User: I have a nanobody designed against a bacterial DUF4258 domain-containing protein.

Target: MLHDIREKIGRRQYEFSRHALDRMIIRDISVAEIEEAIQNSAKIIEDYPENKYGPSCLILGLTDAGRPLHIQCSHPTRTLLKIITVYEPNPMFWIGWRVRKGGKVH

Starting design: QWQLVESGGGLVQAGGSLRLSCTASGFTFSSYFMGWYRQTAGNEREWVAFITNRGYTKYADSVKGRFTISRDNAKNTVYLQMNSLKPEDTAVYYCAATNLFINPEIHWGQGTPVTVSS

Computed backbone of the complex, before any changes:
């Protein structure tokens, strides 16, 4: 799955949800940072195959500067990958940037 | 063998400064995210700051502008420079290490006490 996601990002076969665009502006996250995070050191850390708005997953990646990002995107089953949301994970809510506090690894 | 050893804690008056150090061994320090957490009695550990393997830093709102995290990969050491200390900063300070892509577990030092008197 991650290979197909990276392929769509490299071919610019993706789009942003309105929520993701709003988060990018508020959190000062650029398109370049999102592309870097997916292409460099990325890992799928949660999977949502039964999501109400279609299958999606959560990716942890690092920008070239080493900024950790969480990126939620659709599964790569359609022509355009959808970037659903993006944020820098808060260590108060995430253990090792990967595991929700008090939660289980999915 | 993993080791994280903190030093530099102590008693200081409000408005003063301390520099904490944490020296690491038993892993490839330059590939790890390093951080500082603090804990008061009866409470959970609170995140204070982190520095990524590439030097990106972030701070808890309560310490922004007063604390600076830095690292020296040649010495396997992470630092926390604490300025303009307040009594609310009194806690046991813990060094933390994690690698985002190997194991989500956070590795902890033993802690170093910091007391800020009025």
């Amino acid at each position: 799955m991650l290979h197909d996601i990276r392929e769509k990002i490299g071919r610019r076969q993706y789009e942003f949800s309105r929520h993701a665009l709003d988060r990018m502006i508020i959190r000062d996250i650029s398109v370049a940072e999102i592309e870097e995070a997916i292409q460099n050191s990325a890992k799928i850390i949660e999977d949502y195959p039964e999501n109400k708005y279609g299958p999606s997953c959560l990716i942890l990646g690092l920008t070239d500067a080493g900024r950790p990002l969480h990126i939620q995107c659709s599964h790569p089953t359609r022509t355009l990958l959808k970037i659903i949301t993006v944020y820098e994970p808060n260590p108060m809510f995430w253990i090792g940037w990967r595991v929700r506090k008090g939660g289980k690894v999915h | 063998q993993w080791q994280l050893v903190e030093s530099g804690g102590g008693l200081v008056q409000a408005g003063g400064s301390l520099r904490l150090s944490c020296t690491a061994s038993g892993f490839t320090f330059s590939s790890y995210f390093m951080g500082w957490y603090r804990q008061t009695a009866g409470n959970e550990r609170e995140w204070v700051a982190f520095i990524t393997n590439r030097g990106y830093t972030k701070y808890a709102d309560s310490v922004k502008g007063r604390f600076t995290i830095s690292r020296d990969n040649a010495k396997n050491t992470v630092y926390l420079q604490m300025n303009s200390l307040k009594p609310e900063d009194t806690a046991v300070y813990y060094c933390a290490a994690t690698n985002l892509f190997i194991n989500p577990e956070i590795h902890w030092g033993q802690g170093t006490p910091v007391t800020v008197s009025s």

How does it sit on the target?

Reply: Every structure and outcome here is computed, and none comes from a binding experiment. Numbering runs sequentially along each chain, not by an antibody scheme.

The binder's Phe33 in CDR1, framework Trp47 and Phe50 in CDR2 cover a hydrophobic target surface of Leu62, Pro68, Pro91, Met92 and Trp97. In CDR2, Thr52 and Arg54 hydrogen-bond to the target backbone at Gly66 and Asp64, while Tyr56 and Lys58 meet target Glu88 with a hydrogen bond and a salt bridge. In CDR3, Thr98 and Leu100 rest on target Trp97, and Phe101 lies across target Ser41, Ala42, Lys43, Leu60 and Leu62. This design is the initial baseline.

User: What does R54D + I102F + N103R do?

Reply: Predicted affinity is much lower. The binder's Arg54 bonds to the backbone of target Asp64, while Ile102 and Asn103 in CDR3 graze target Arg98. The mutations may bring like charges together at both sites, but the variant has no reliable pose to check.

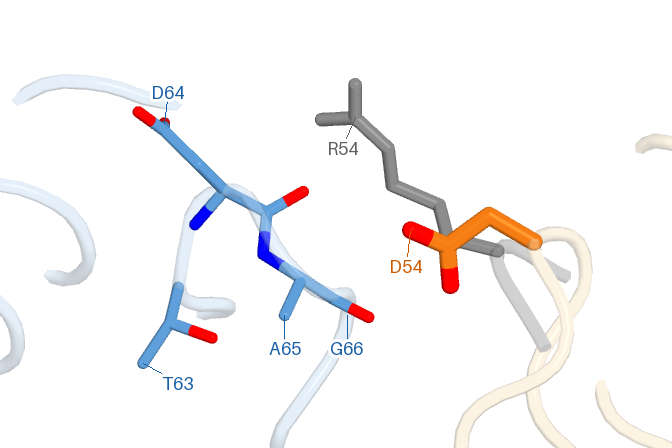
R54D laid onto the earlier pose near target Asp64 and Gly66, with the old side chain gray, the new one orange and target residues blue. The close-ups each come from a single predicted structure, whose polar contacts are dashed; a bond that most other predictions lack is treated as absent in the text.

User: And T98N?

Reply: Predicted binding is improved, and this becomes the baseline. Threonine at this CDR3 position packs against target Trp97, whereas the more polar asparagine only brushes Gly96 and Trp97. The contacts do not explain the gain.

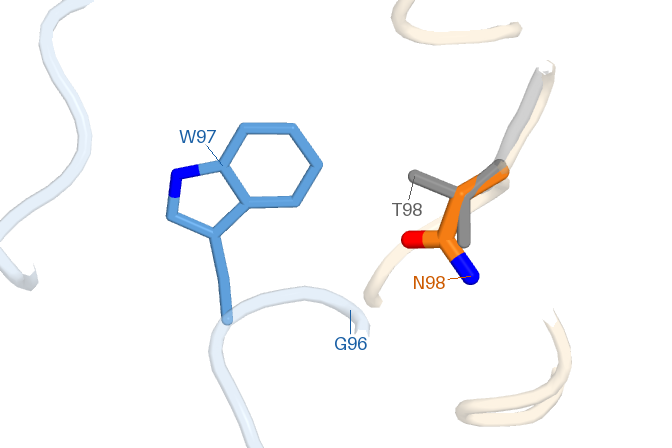
T98N beside target Gly96 and Trp97.

User: What about F33Y + N98F + F101Y?

Reply: Predicted binding is sharply reduced, with no dependable pose. The binder's Phe33 and Phe101 both lie against target Leu62, where added hydroxyls could be costly to bury, and a ring replacing Asn98 could crowd target Trp97. Their effects cannot be separated.

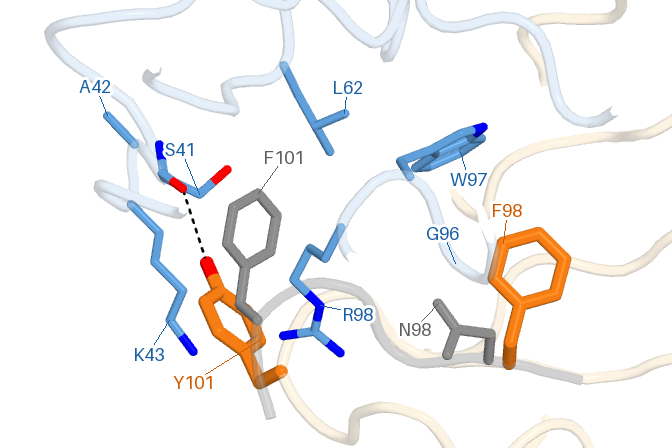
F101Y and N98F near target Ser41, Leu62 and Trp97.

User: How does N98S + I102T + P104R fare?

Reply: It has far lower predicted affinity. The binder's Ser98 and Thr102 keep their predecessors' faint contacts, but Arg104 loses proline's packing against target Arg98 and Val99. Repulsion between the arginines is plausible, though no mutation is isolated.

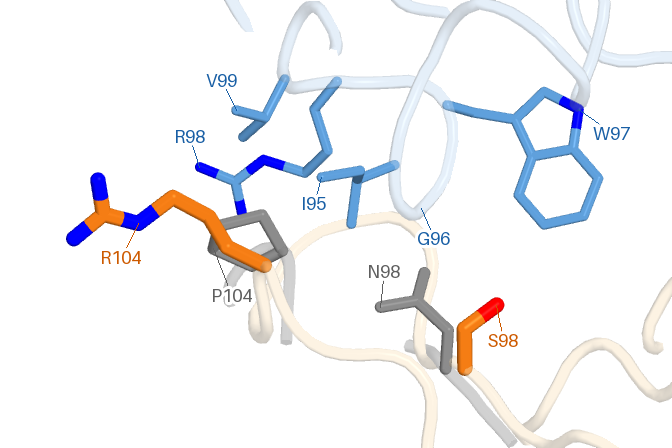
P104R and N98S near target Trp97, Arg98 and Val99.

User: And F33I + T52Q + Y56F?

Reply: Predicted affinity is much lower, and the binder cannot be placed with confidence. The variant removes the ring against target Leu62 and Trp97, lengthens the residue bonded to target Gly66, and deletes the hydroxyl facing target Glu88. Any of these could matter.

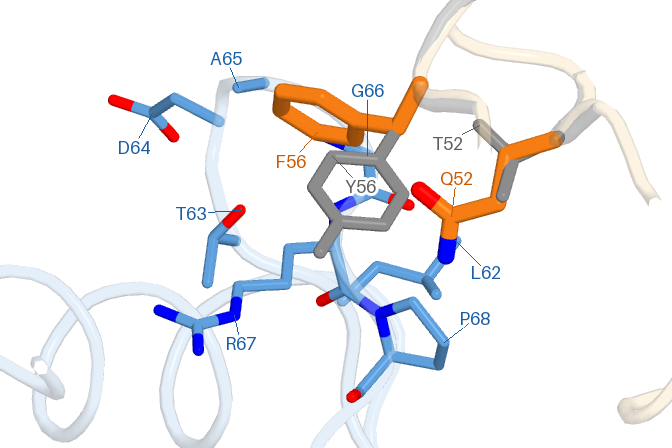
Y56F and T52Q laid onto the earlier pose by target Gly66, Arg67 and Pro68.

User: What does P104T do?

Reply: It reduces predicted binding. Threonine rests on target Arg98 and Val99 just as proline does, so the contacts give no reason. Proline's restricted backbone may help shape CDR3.

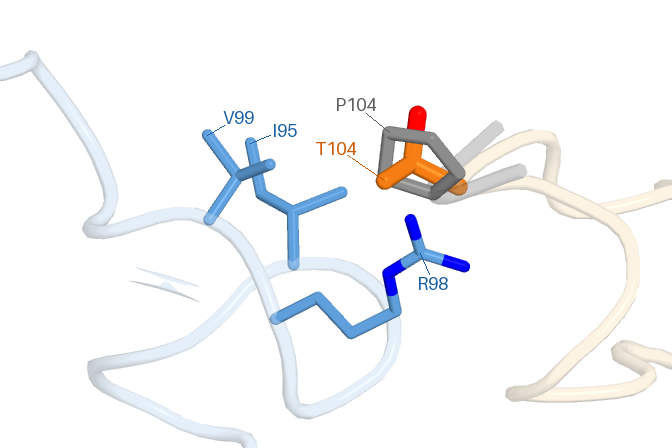
P104T beside target Arg98 and Val99.

User: And N103S?

Reply: Predicted affinity is higher, so Ser103 joins Asn98 in the baseline. Both asparagine and the smaller serine only graze target Arg98, leaving the improvement unexplained by contacts.

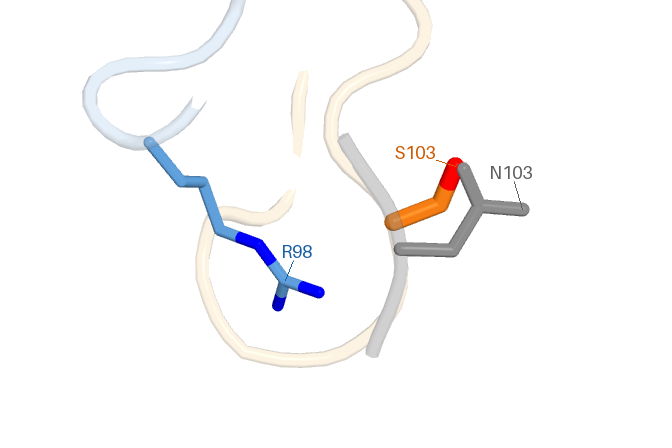
N103S beside target Arg98.

User: What about T57I + L100P + S103T?

Reply: Predicted binding is improved, and all three carry into the baseline. Position 57 in CDR2 has no stable target contact before or after, and position 103 still skims target Arg98. Like leucine, Pro100 packs against target Leu60 and Trp97 and makes a backbone hydrogen bond to Arg98.

Elsewhere, the binder's Thr52 reaches target Pro68, while its Arg54 and Phe101 leave target Ala65 and Lys43. Proline may stiffen CDR3 in a useful shape, but this variant alone cannot assign credit.

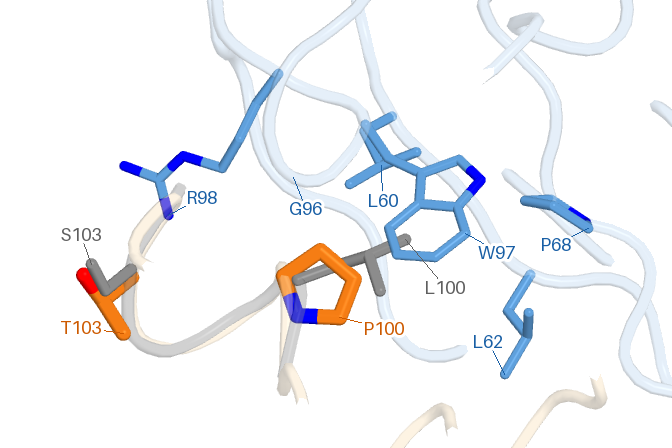
L100P and S103T near target Leu60, Trp97 and Arg98.

User: How does F33V fare?

Reply: Predicted affinity is lower. Phenylalanine spans target Leu62 and Trp97, while valine reaches only Trp97. Neighboring contacts rearrange, but apparently cannot make up for the missing ring.

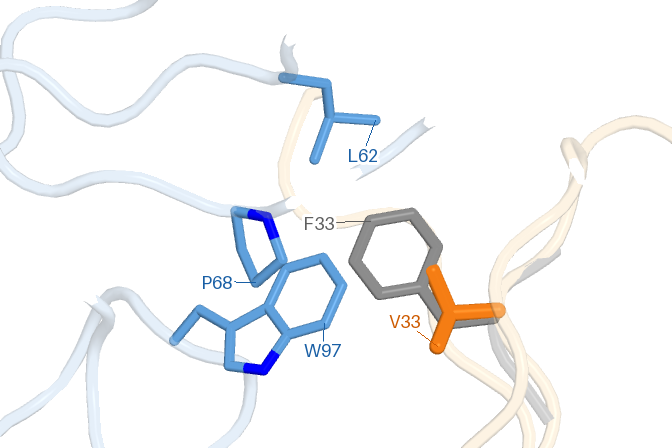
F33V near target Leu62, Pro68 and Trp97.

User: And F101T?

Reply: Predicted binding is reduced. The baseline's Phe101 covers target Ser41, Ala42, Leu60, Gly61 and Leu62. Threonine keeps only Ser41 and Leu62, and the binder's Pro100 also loses target Leu60. A small side chain seems to leave this patch underfilled.

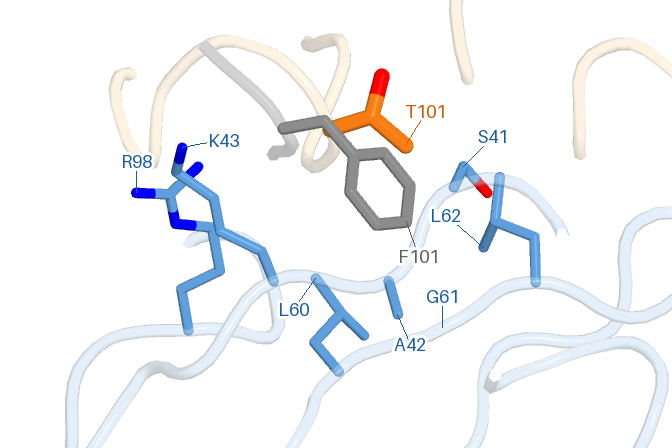
F101T near target Ser41, Leu60 and Leu62.

User: What about F101W?

Reply: Predicted binding is essentially unchanged, and the baseline keeps phenylalanine. Tryptophan covers much the same patch, trading target Ala42 for Lys43 and hydrogen-bonding to the Ser41 backbone. Either ring seems to suit the site, and the extra bond brings no clear net gain.

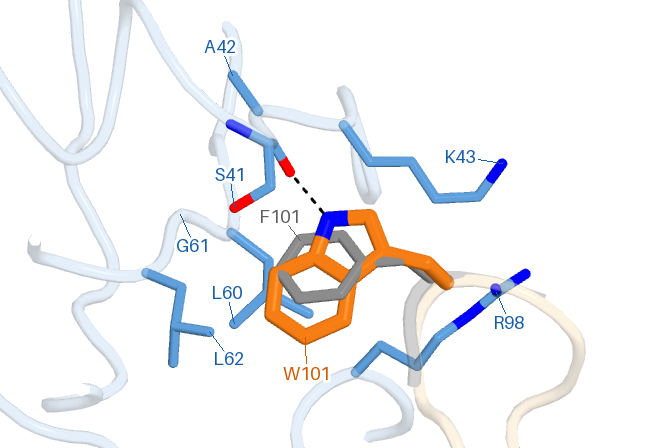
F101W near target Ser41, Lys43, Leu60 and Leu62.

User: What does F50Y + T52Y + T103W do?

Reply: It greatly lowers predicted affinity. Binder positions 50 and 52 both lose target Pro68, and Tyr52 reaches target Leu62 but lacks threonine's hydrogen bond to Gly66. Trp103 merely brushes target Arg98. The binder's Arg54, Tyr56 and Pro104 also lose packing, suggesting that the combined bulk disturbs the fit.

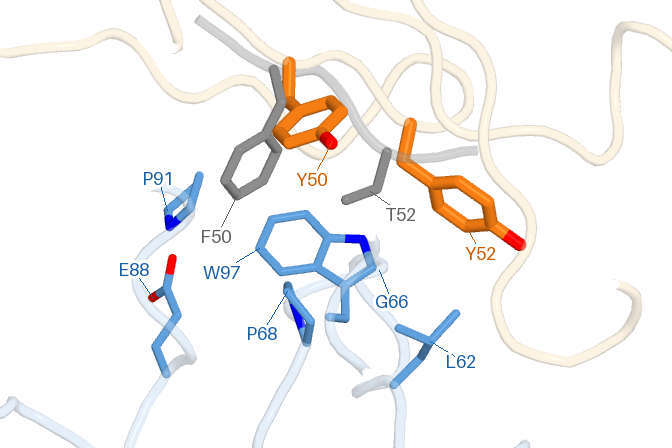
F50Y and T52Y near target Gly66, Pro68 and Trp97.

User: And P100L?

Reply: Predicted affinity is much lower. Leucine keeps the contacts with target Leu60, Trp97 and Arg98, while the shifts around the binder's Thr52, Arg54 and Phe101 reverse. This reversal isolates proline as important in the baseline. Since its partners are the same, its advantage probably comes from restraining the loop.

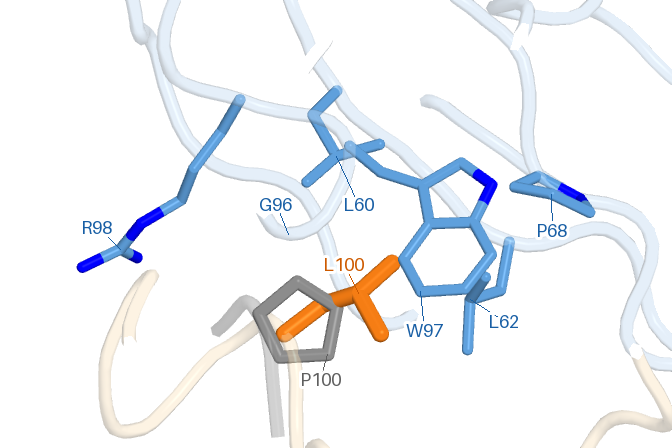
P100L near target Leu60, Trp97 and Arg98.

User: How about F101P?

Reply: Predicted binding is strongly reduced. Of the ring's target contacts, only Ser41 and Leu62 remain, and the binder's Pro100 loses target Leu60. Threonine suffers the same losses at less cost, so a second consecutive proline may also distort the backbone.

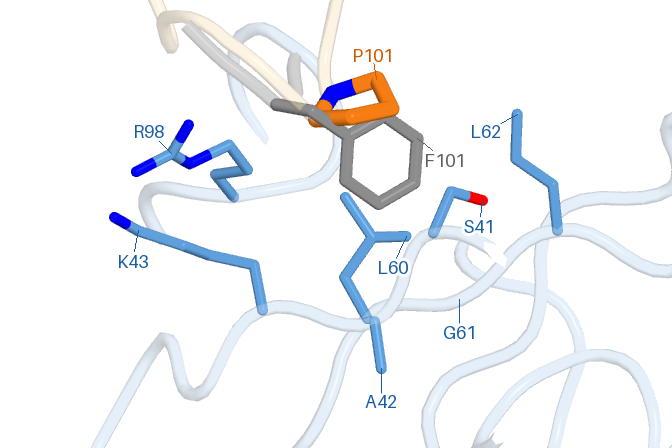
F101P near target Ser41, Leu60 and Leu62.

User: And N53W + N98W + F101N?

Reply: This variant has far lower predicted affinity. Trp53 in CDR2 firms up a faint contact with target Leu62, and Trp98 extends from target Trp97 to Gly96. However, Asn101 makes only glancing contacts, and the binder's Thr52 loses its hydrogen bond to target Gly66. The added packing apparently cannot compensate.

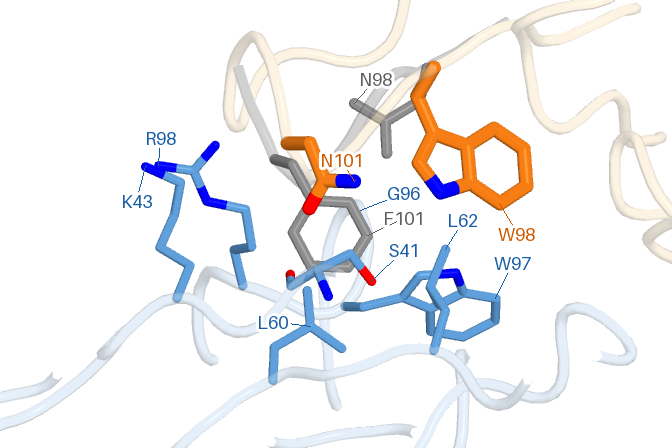
F101N and N98W near target Leu62, Gly96 and Trp97.

User: What does F101N do alone?

Reply: Predicted binding is reduced, though less than with the two tryptophans, which suggests they add a cost. Asn101 makes a backbone hydrogen bond to target Lys43 but gives up the ring's packing. A new salt bridge between framework Glu44 and target Lys101 does not appear to repay that loss.

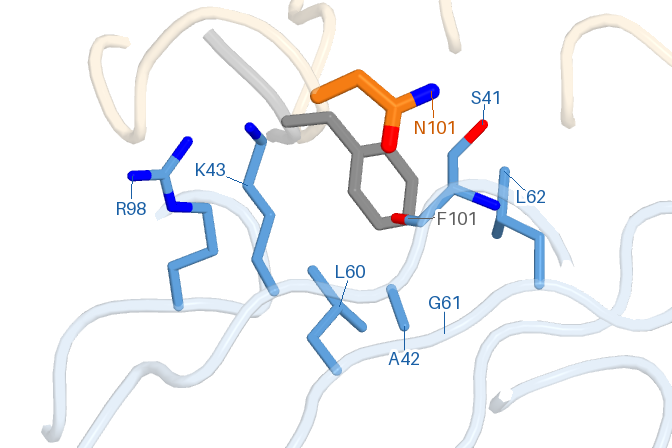
F101N near target Lys43, Leu60 and Leu62.

User: What about T52S + R54E + T103A?

Reply: Predicted affinity is much lower, and no trustworthy pose emerges. The baseline's Thr52 and Arg54 bond to the target backbone at Gly66 and Thr63, while Thr103 hardly reaches target Arg98. Serine lacks a methyl group for packing, and glutamate's side chain cannot donate a hydrogen bond and may repel target Asp64. These remain possible causes only.

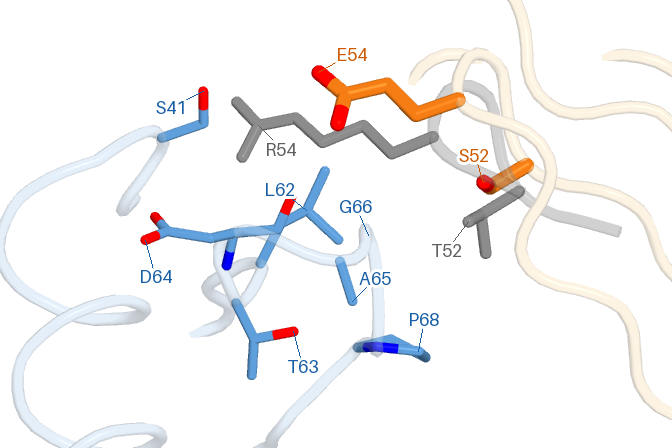
R54E and T52S near target Thr63, Asp64 and Gly66.

User: And Y56E + I102E + P104W?

Reply: Predicted binding is greatly reduced, again without a reliable pose. The binder's Tyr56 lies along target Gly66, Arg67 and Pro68 and bonds to Glu88, which glutamate could repel. Near target Arg98, the variant also puts a charge at lightly engaged position 102 and replaces compact Pro104 with a bulky ring. No single cause is established.

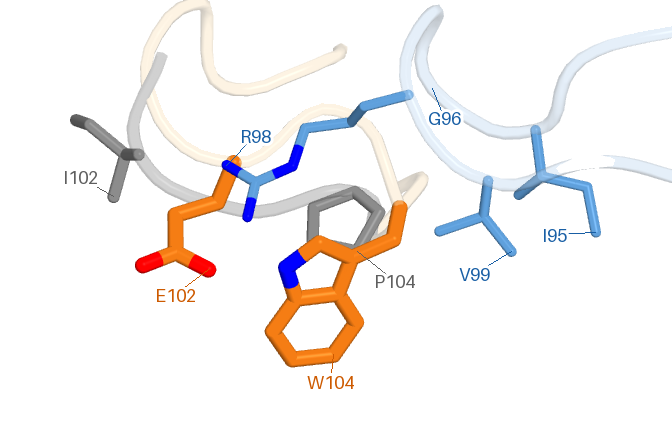
P104W and I102E laid onto the earlier pose by target Arg98 and Val99.

User: Which design is best overall?

Reply: The baseline carrying T57I + T98N + L100P + N103T relative to the start. Its predicted affinity is much higher than the starting design's, and its interface is modelled with confidence.

Sequence: QWQLVESGGGLVQAGGSLRLSCTASGFTFSSYFMGWYRQTAGNEREWVAFITNRGYIKYADSVKGRFTISRDNAKNTVYLQMNSLKPEDTAVYYCAANNPFITPEIHWGQGTPVTVSS

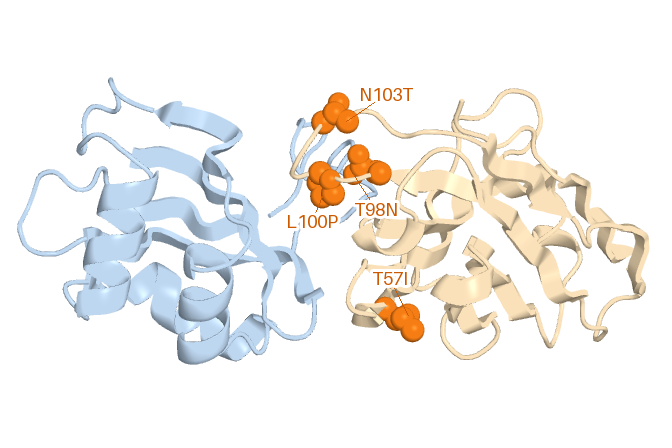
The whole final complex, with the target pale blue, the binder pale orange and side chains that differ from the start as orange spheres.

User: What does this target want from a binder?

Reply: The predictions favor aromatic cover for its hydrophobic surface: the binder's Phe33, Trp47 and Phe50 over target Leu62, Pro68, Pro91, Met92 and Trp97, plus phenylalanine or tryptophan at binder position 101 over target Leu60 and Leu62. In CDR3 they favor proline at 100 especially, and also at 104, probably for loop shape. Asn98 and a small hydroxyl-bearing residue at 103 do well for unclear reasons, while the contributions of Ile57 and Thr103 are never isolated.

In CDR2, the favored design keeps Thr52 and Arg54 bonded to the target backbone, and Tyr56 and Lys58 paired with target Glu88. That evidence is less direct, since the first three change only in combinations and Lys58, like Trp47, never changes.

The predictions argue against shrinking the binder's rings at 33 or 101, putting proline at 101, or replacing the prolines at 100 and 104. More tentatively, they disfavor bulk at 52 and acidic side chains at 54 or 56.